Biochemist: This site on Francisella tularensis adenosine deaminase mixes greasy and aromatic side chains with charges and backbone polar groups. How does a nanobody bury the former without stranding the latter?

The target: MQTKEGLERVAFEFVEDHALDNVIYVEARFCPYFHRNQDLSYAEIIESISAGFARAKQKYDIEAGILVCGMYSLSDDINLELAELCTKYSQIVGYDVAGMDIAGDVSKVLPRTLEFLRNNNVKFTVHSGEFSSISNIKASILSGASRIGHGCNLYKTKDLDLLCEVIALLIDRNIHIESNVSSNVALGIVDSFENHSYQKMLADNISIALNTDDRLMLRNITMTDEYYNAYLKNNLSFEIWLL

The starting nanobody: QVQLVESGGGLVQPGGSLRLSCAASGSDFSRNIMGWYRQAPGKQRELVAHIAPNDQANYADSVKGRFTISRDNAKNTVYLQMNSLKPEDTAVYYCNEERPPGLFIVSRSGGPYFSWGQGTQVTVSS

Computed backbone of the complex, before any changes:
């Protein structure tokens, strides 16, 4: 049952769970379109979640922001309406294009939404390189994304000129790769922690953050389970956490 | 394990109608996004329609006003009613189940984020 009280409670519990896991900053990623109905507007959804965040921040030393998700599967009109929320509420810290990148070029699927995000300086993540090739990673970068969700297919191209171009763009624009090592192994996208492409990304000086699909977890100088697994299996140094 | 089984495809004349069905098993159907995608020969798979857990529907522009998506949570079944069919609607139609991104995580260890059916052929020819 989706109610204002239910959304507030879930938002409070989300932040509480992360605070108890020693997280000091969390971004709650969700798509408001799937919570909206006749009795629950976008405004009421955002305000209810914000109230849950505010209550958790009174009890715990943690900061929380909202990432509004659009979807490849939603029309550009619906995605644009979602993107417009990012300029109306200070609790919304960014936008995320979620779902399957099977259609490929995000700039052809969501051109008006991407233009709005750029013109309004909304930071955004694009999920790319999970079910498609390096070309969608490039399209996401050129569209102005500040972060790439997954990106695990970056090194699967045989086009070395394109690979070098994309790596240079990632570095030059300081674009972060959000990777979920445990989820990618569970989905069968990679065959083990030892073979995950993030070790190659670190060797090429690409900025990386390890997270679960529904949250971004960063610890000051402490390690999450995702980072610890990557450290043990891939000989990652602790200094990478401080970058 | 999630299984999606489509039915109801076939050959139809332009202007005709078909109703596709997709029965789901092994999932928390009522909480997931159900969708129909299609793929014509030599083309990329494209969204036709989806229906959210809150029963909100979204349609590709090319099918608005002609197609209707609906769901029956008691039967774990999603439907696509296709009216006023055109030759350009000819494709394999795939059922899709997607776990919505959000605060209500259905299950991370119990299955994939996405599941596809095997597809059903729809052919519209004069």
């Amino acid at each position: 049952m989706q109610t204002k009280e239910g959304l507030e409670r879930v938002a409070f519990e989300f932040v509480e769970d992360h605070a108890l896991d020693n997280v000091i900053y969390v971004e709650a990623r969700f798509c408001p379109y799937f919570h909206r109905n006749q009795d629950l507007s976008y405004a009421e959804i955002i305000e209810s979640i914000s109230a849950g965040f505010a209550r958790a921040k009174q009890k715990y030393d943690i900061e929380a922001g909202i990432l509004v998700c659009g979807m490849y599967s939603l029309s550009d009109d619906i995605n644009l309406e979602l993107a417009e929320l990012c300029t109306k509420y200070s609790q919304i810290v960014g936008y995320d294009v979620a779902g399957m990148d099977i259609a490929g070029d995000v700039s052809k699927v969501l051109p008006r939404t991407l233009e709005f995000l750029r013109n309004n300086n909304v930071k955004f993540t694009v999920h790319s390189g999970e079910f498609s090739s390096i070309s969608n990673i490039k399209a996401s970068i050129l569209s102005g994304a500040s972060r790439i969700g997954h990106g695990c297919n970056l090194y699967k191209t045989k086009d070395l000129d394109l690979l070098c171009e994309v790596i240079a763009l990632l570095i030059d624009r300081n674009i972060h790769i959000e990777s979920n090592v445990s989820s990618n192994v569970a989905l069968g996208i990679v065959d083990s922690f030892e073979n995950h492409s993030y070790q190659k990304m670190l060797a090429d000086n690409i900025s990386i953050a390890l997270n679960t699909d529904d949250r971004l977890m960063l610890r000051n100088i402490t390690m999450t389970d995702e980072y610890y697994n990557a450290y043990l299996k891939n000989n990652l140094s602790f200094e990478i956490w401080l970058l | 394990q999630v299984q999606l089984v489509e039915s109801g495809g076939g050959l139809v004349q332009p202007g005709g109608s078909l109703r596709l069905s997709c029965a789901a098993s092994g999932s928390d159907f009522s909480r997931n996004i159900m969708g129909w995608y299609r793929q014509a020969p030599g083309k990329q798979r494209e969204l036709v329609a989806h229906i959210a857990p809150n029963d909100q529907a979204n349609y590709a522009d090319s099918v608005k006003g002609r197609f209707t998506i609906s769901r029956d949570n008691a039967k774990n079944t999603v439907y696509l009613q296709m009216n006023s069919l055109k030759p350009e609607d000819t494709a394999v139609y795939y059922c899709n189940e997607e776990r919505p991104p959000g605060l209500f995580i259905v299950s991370r260890s119990g299955g994939p984020y996405f599941s596809w059916g095997q597809g059903t052929q729809v052919t519209v020819s004069s």

Structural biologist: Initially it has no reliable modelled pose. All structures and outcomes here are computational estimates, never measurements. Numbering is sequential along each chain, without antibody conventions. Mutations are in the binder, and each variant is compared with the parent, the best design so far.

Biochemist: What does I33L do in CDR1?

Structural biologist: The ranking is essentially unchanged, so the parent stays. Neither isomer gives a dependable pose to interpret.

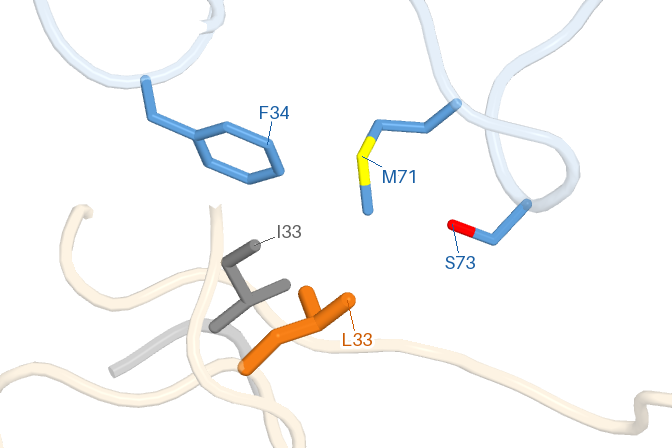
I33L near target F34, M71 and S73, with the old side chain gray, the new one orange and target residues blue. These views use one predicted model apiece and draw its polar contacts as dashes; some don't hold up in repeat predictions, and the text doesn't count them.

Biochemist: And P101I, in CDR3?

Structural biologist: It ranks lower and is dropped. Losing proline's ring should loosen the backbone, but with both poses uncertain, contacts offer no explanation.

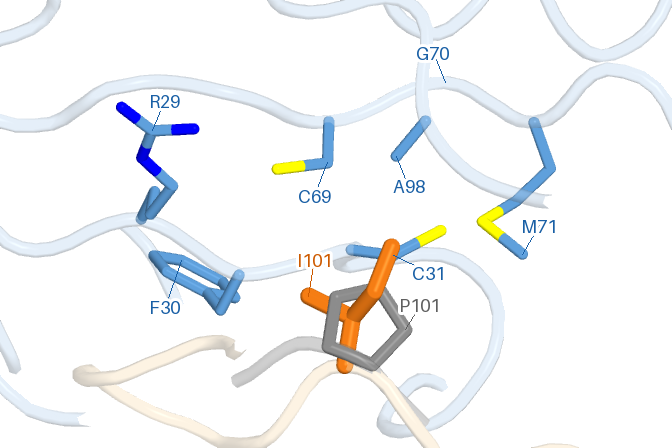
P101I beside target F30, C31 and C69.

Biochemist: What about G111D, in the same loop?

Structural biologist: That is a better predicted binder and becomes the parent. A credible pose emerges, although the aspartate makes no lasting target contact. Replacing flexible glycine may restrict the loop's shapes.

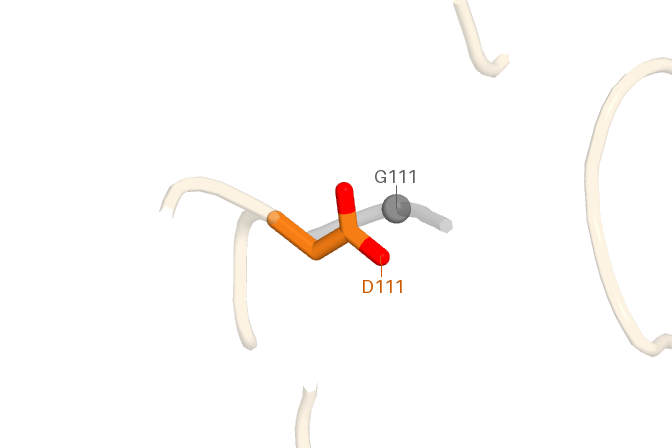
G111D, with no target residue close enough to draw.

Biochemist: How does I105M fare in CDR3?

Structural biologist: It ranks level with the parent and is not kept. Neither side chain consistently reaches the target. Contacts trade off elsewhere: binder L103 gains target F30, for instance, while binder F114 loses target G99.

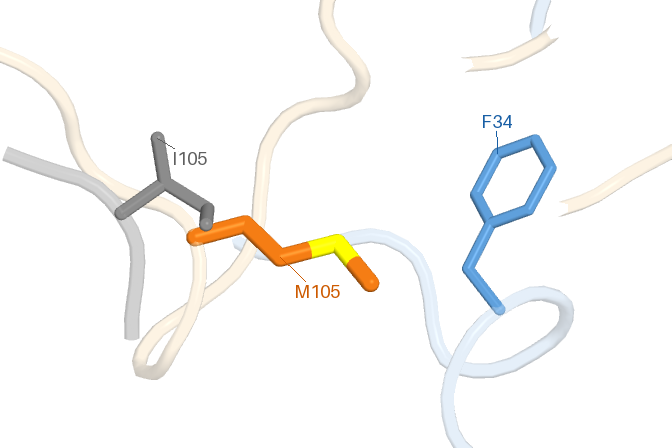
I105M with target F34.

Biochemist: And N96R, at the base of CDR3?

Structural biologist: Predicted affinity decreases sharply, so it is discarded. The asparagine only grazes target M100, yet with arginine no reliable pose remains. A long, charged side chain may not fit there.

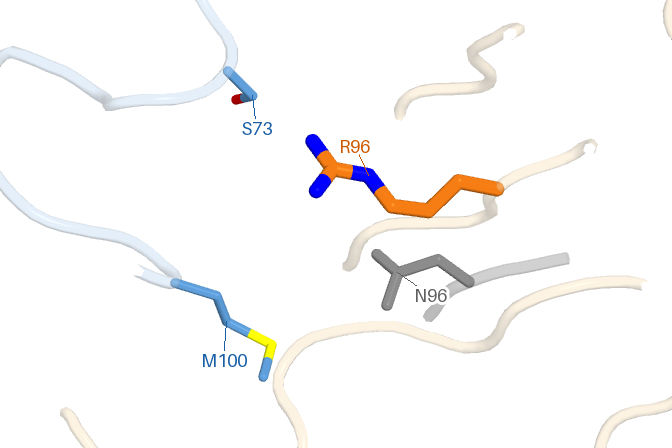
N96R near target S73 and M100.

Biochemist: What happens with nearby E98L?

Structural biologist: It ranks far lower and is rejected. The glutamate lightly brushes target M71, S73, G99 and M100; with leucine the pose becomes uncertain. Despite the neighbouring methionines, this position may need a polar tip.

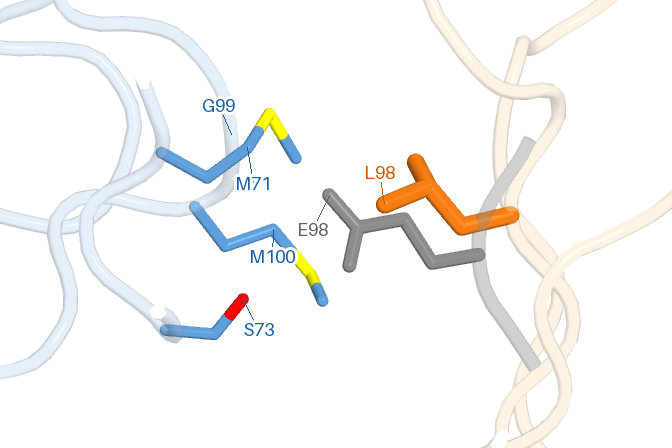
E98L among target M71, S73, G99 and M100.

Biochemist: And V106G, further along CDR3?

Structural biologist: It outperforms the parent in silico and replaces it. Neither residue holds a target contact, and binder F114 loses target G99, so contacts don't explain the gain. Glycine might permit an easier turn.

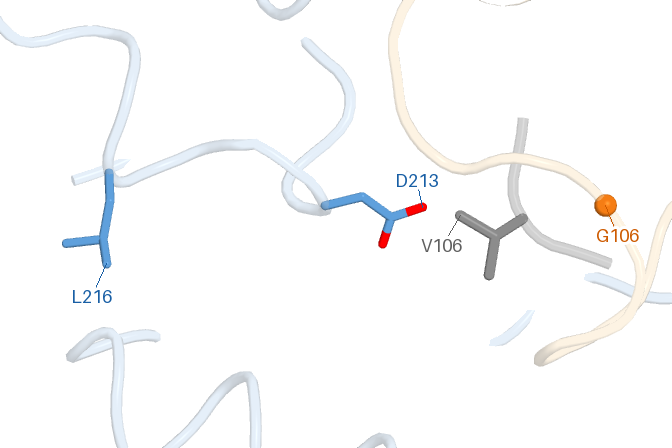
V106G near target D213 and L216.

Biochemist: What if P101I is paired with R108T in CDR3?

Structural biologist: The pair is a poorer predicted binder and is dropped. The pose shifts. Isoleucine keeps proline's backbone hydrogen bond to target C31 and its packing against F30 and C69, but trades M71 for R29. Threonine loses arginine's faint touch on target D213, and binder L103 leaves target F14. P101I also ranked lower alone, though here the blame cannot be divided.

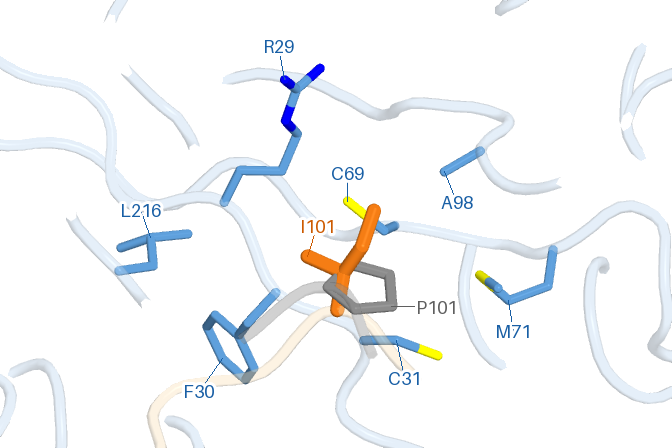
P101I near target R29, F30, C31, C69 and M71.

Biochemist: What does Q56Y do in CDR2?

Structural biologist: Predicted affinity barely moves, and the parent stands. Glutamine packs against target Y33 and hydrogen-bonds to its backbone. Tyrosine gives up that bond but adds packing with target I78. The pose shifts, with gains and losses elsewhere that plausibly cancel.

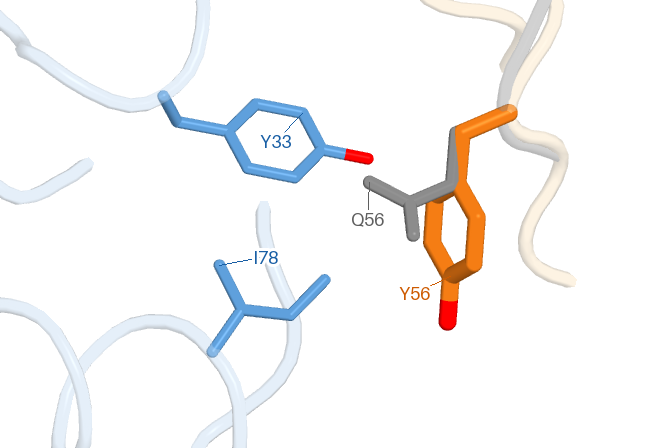
Q56Y by target Y33 and I78, with the old binder laid onto the new pose.

Biochemist: How about N54D in CDR2 with F114Y in CDR3?

Structural biologist: This variant ranks higher and takes over as parent. Asparagine hydrogen-bonded to the backbone of target F34 and R36; in the shifted pose, aspartate packs against and hydrogen-bonds to target Y33. The new tyrosine keeps phenylalanine's contacts with target M100 and F131 and adds G99, while binder E98 settles against target M71. Either mutation could be responsible.

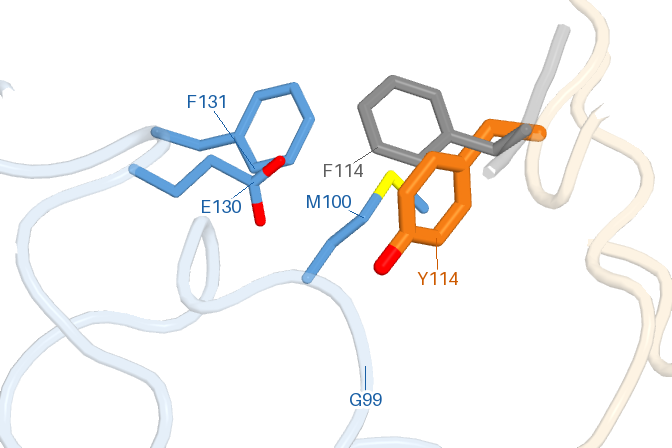
F114Y with target G99, M100, E130 and F131.

Biochemist: And P53Y in CDR2, together with I105M and P112F in CDR3?

Structural biologist: The combination is expected to be a stronger binder and is carried forward. Proline 53 touched target F34; tyrosine packs against both Y33 and F34 and hydrogen-bonds to the backbone of Y33 and R36. As the pose shifts, residue 105 moves from target M1 and V10 onto R29, F30 and C69, pairing backbones with R29. Residue 112, previously without a steady partner, lays its new aromatic ring against target F34 and M71.

Binder D54 also gains a salt bridge to target R36, while binder P101 loses target C31, C69 and M71. Broader hydrophobic burial may explain the gain, but no mutation can take sole credit. I105M alone was neutral in an earlier parent.

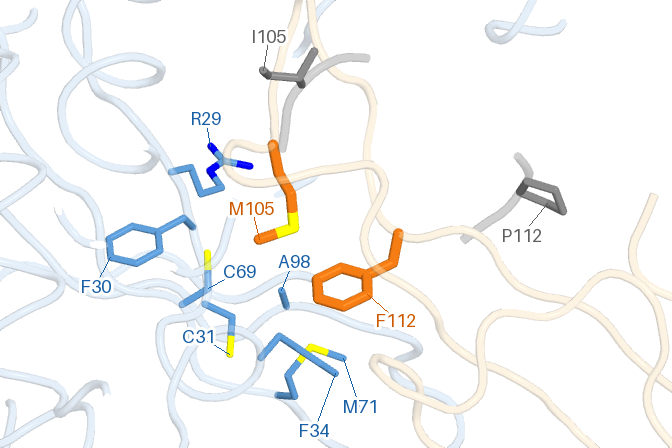
I105M and P112F near target R29, F30, F34, C69 and M71, with the old binder laid onto the new pose.

Biochemist: What comes of H50S in CDR2?

Structural biologist: Predicted affinity increases, making this the parent. Histidine rested against target S73, whereas serine hydrogen-bonds to its backbone. Binder N58 gains a bond to that backbone too, although binder I33 loses touch with S73. The smaller side chain probably makes room for these polar pairings.

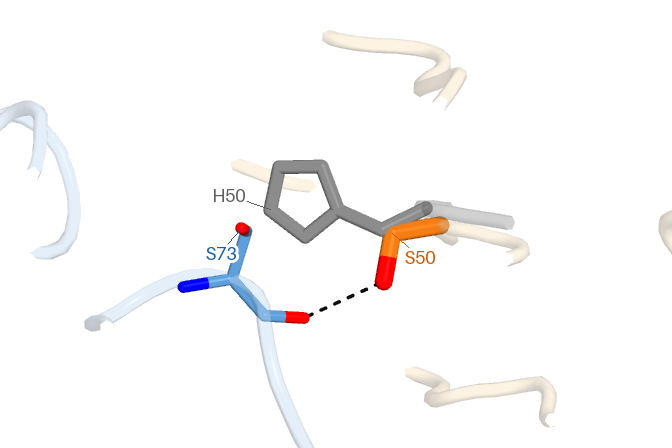
H50S beside target S73.

Biochemist: And R108G in CDR3?

Structural biologist: It ranks about the same, so arginine stays. Arginine forms a salt bridge with target D21 and a backbone hydrogen bond to D214; glycine merely skims target residues including R29, E178 and N211. Those bonds apparently add little overall, perhaps because pairing charges costs them their surrounding water.

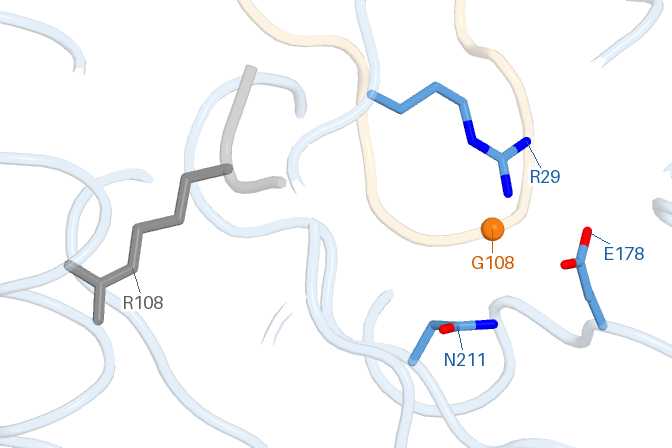
R108G near target R29, E178 and N211, with the old binder laid onto the new pose.

Biochemist: What about I33F in CDR1?

Structural biologist: It underperforms in silico and is set aside. Isoleucine packs against target F34 and L74. Phenylalanine adds target Y33 and M71, but binder framework R45 loses target I102. The ring may crowd the interface, so touching more need not mean fitting better.

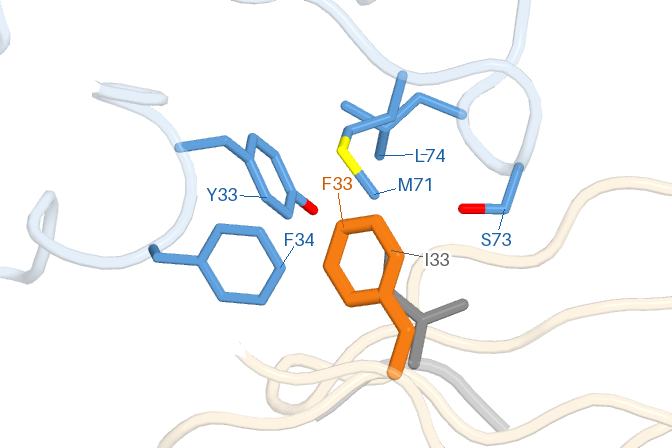
I33F among target Y33, F34, M71 and L74.

Biochemist: And Y53Q in CDR2 with S107K in CDR3?

Structural biologist: That is expected to be a weaker binder and is not adopted. Glutamine retains the contacts with target Y33 and F34 but loses the bond to R36's backbone. Serine grazed target D214; lysine finds no stable partner. The pose shifts: binder P101 regains target C31 and C69, but binder L103 loses target L7 and H35, and binder F104 loses target F14. That lost packing may matter, though the mutations' effects cannot be separated.

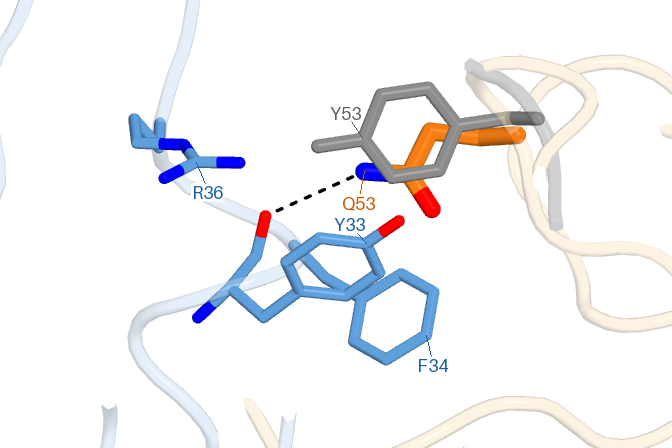
Y53Q with target Y33, F34 and R36.

Biochemist: Which design comes out best overall?

Structural biologist: The H50S variant, which also carries P53Y, N54D, I105M, V106G, G111D, P112F and F114Y. It ranks far above the start, with a confidently predicted interface.

Its sequence: QVQLVESGGGLVQPGGSLRLSCAASGSDFSRNIMGWYRQAPGKQRELVASIAYDDQANYADSVKGRFTISRDNAKNTVYLQMNSLKPEDTAVYYCNEERPPGLFMGSRSGDFYYSWGQGTQVTVSS

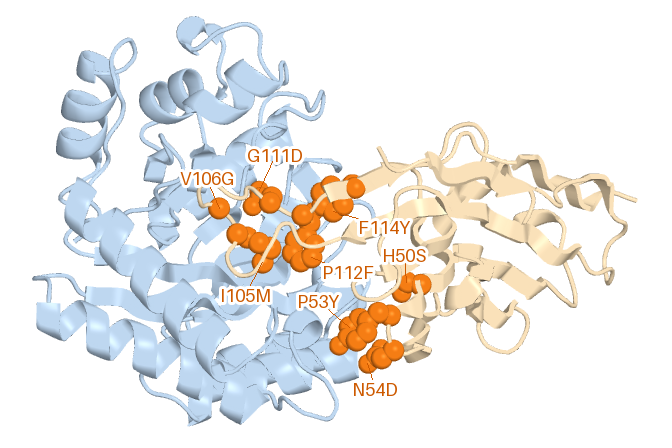
The whole final complex, target pale blue and binder pale orange, with side chains that differ from the start as orange spheres.

Biochemist: So what does this target want from a binder?

Structural biologist: The predictions favor large hydrophobic side chains in CDR3. Binder L103 and F104, never mutated, cover the patch around target V10, F14, F30 and I49. Binder M105 lies against target F30 and C69, and F112 against F34 and M71. Binder aromatics Y37, Y114 and W116 gather around target M100.

In CDR2, they favor tyrosine at 53 against target Y33 and F34, aspartate at 54 facing target R36, and a small hydrogen-bonding residue at 50 for target S73's backbone. The first two arrived alongside other mutations, so their individual value is less certain.

They also favor keeping binder E98, which now hydrogen-bonds to target S73, along with G106 and D111, whose benefits seem indirect. The salt bridge from binder R108 appears dispensable. The substitutions to avoid, on these predictions, are arginine at 96 and leucine at 98 above all, then isoleucine at 101 and phenylalanine at 33.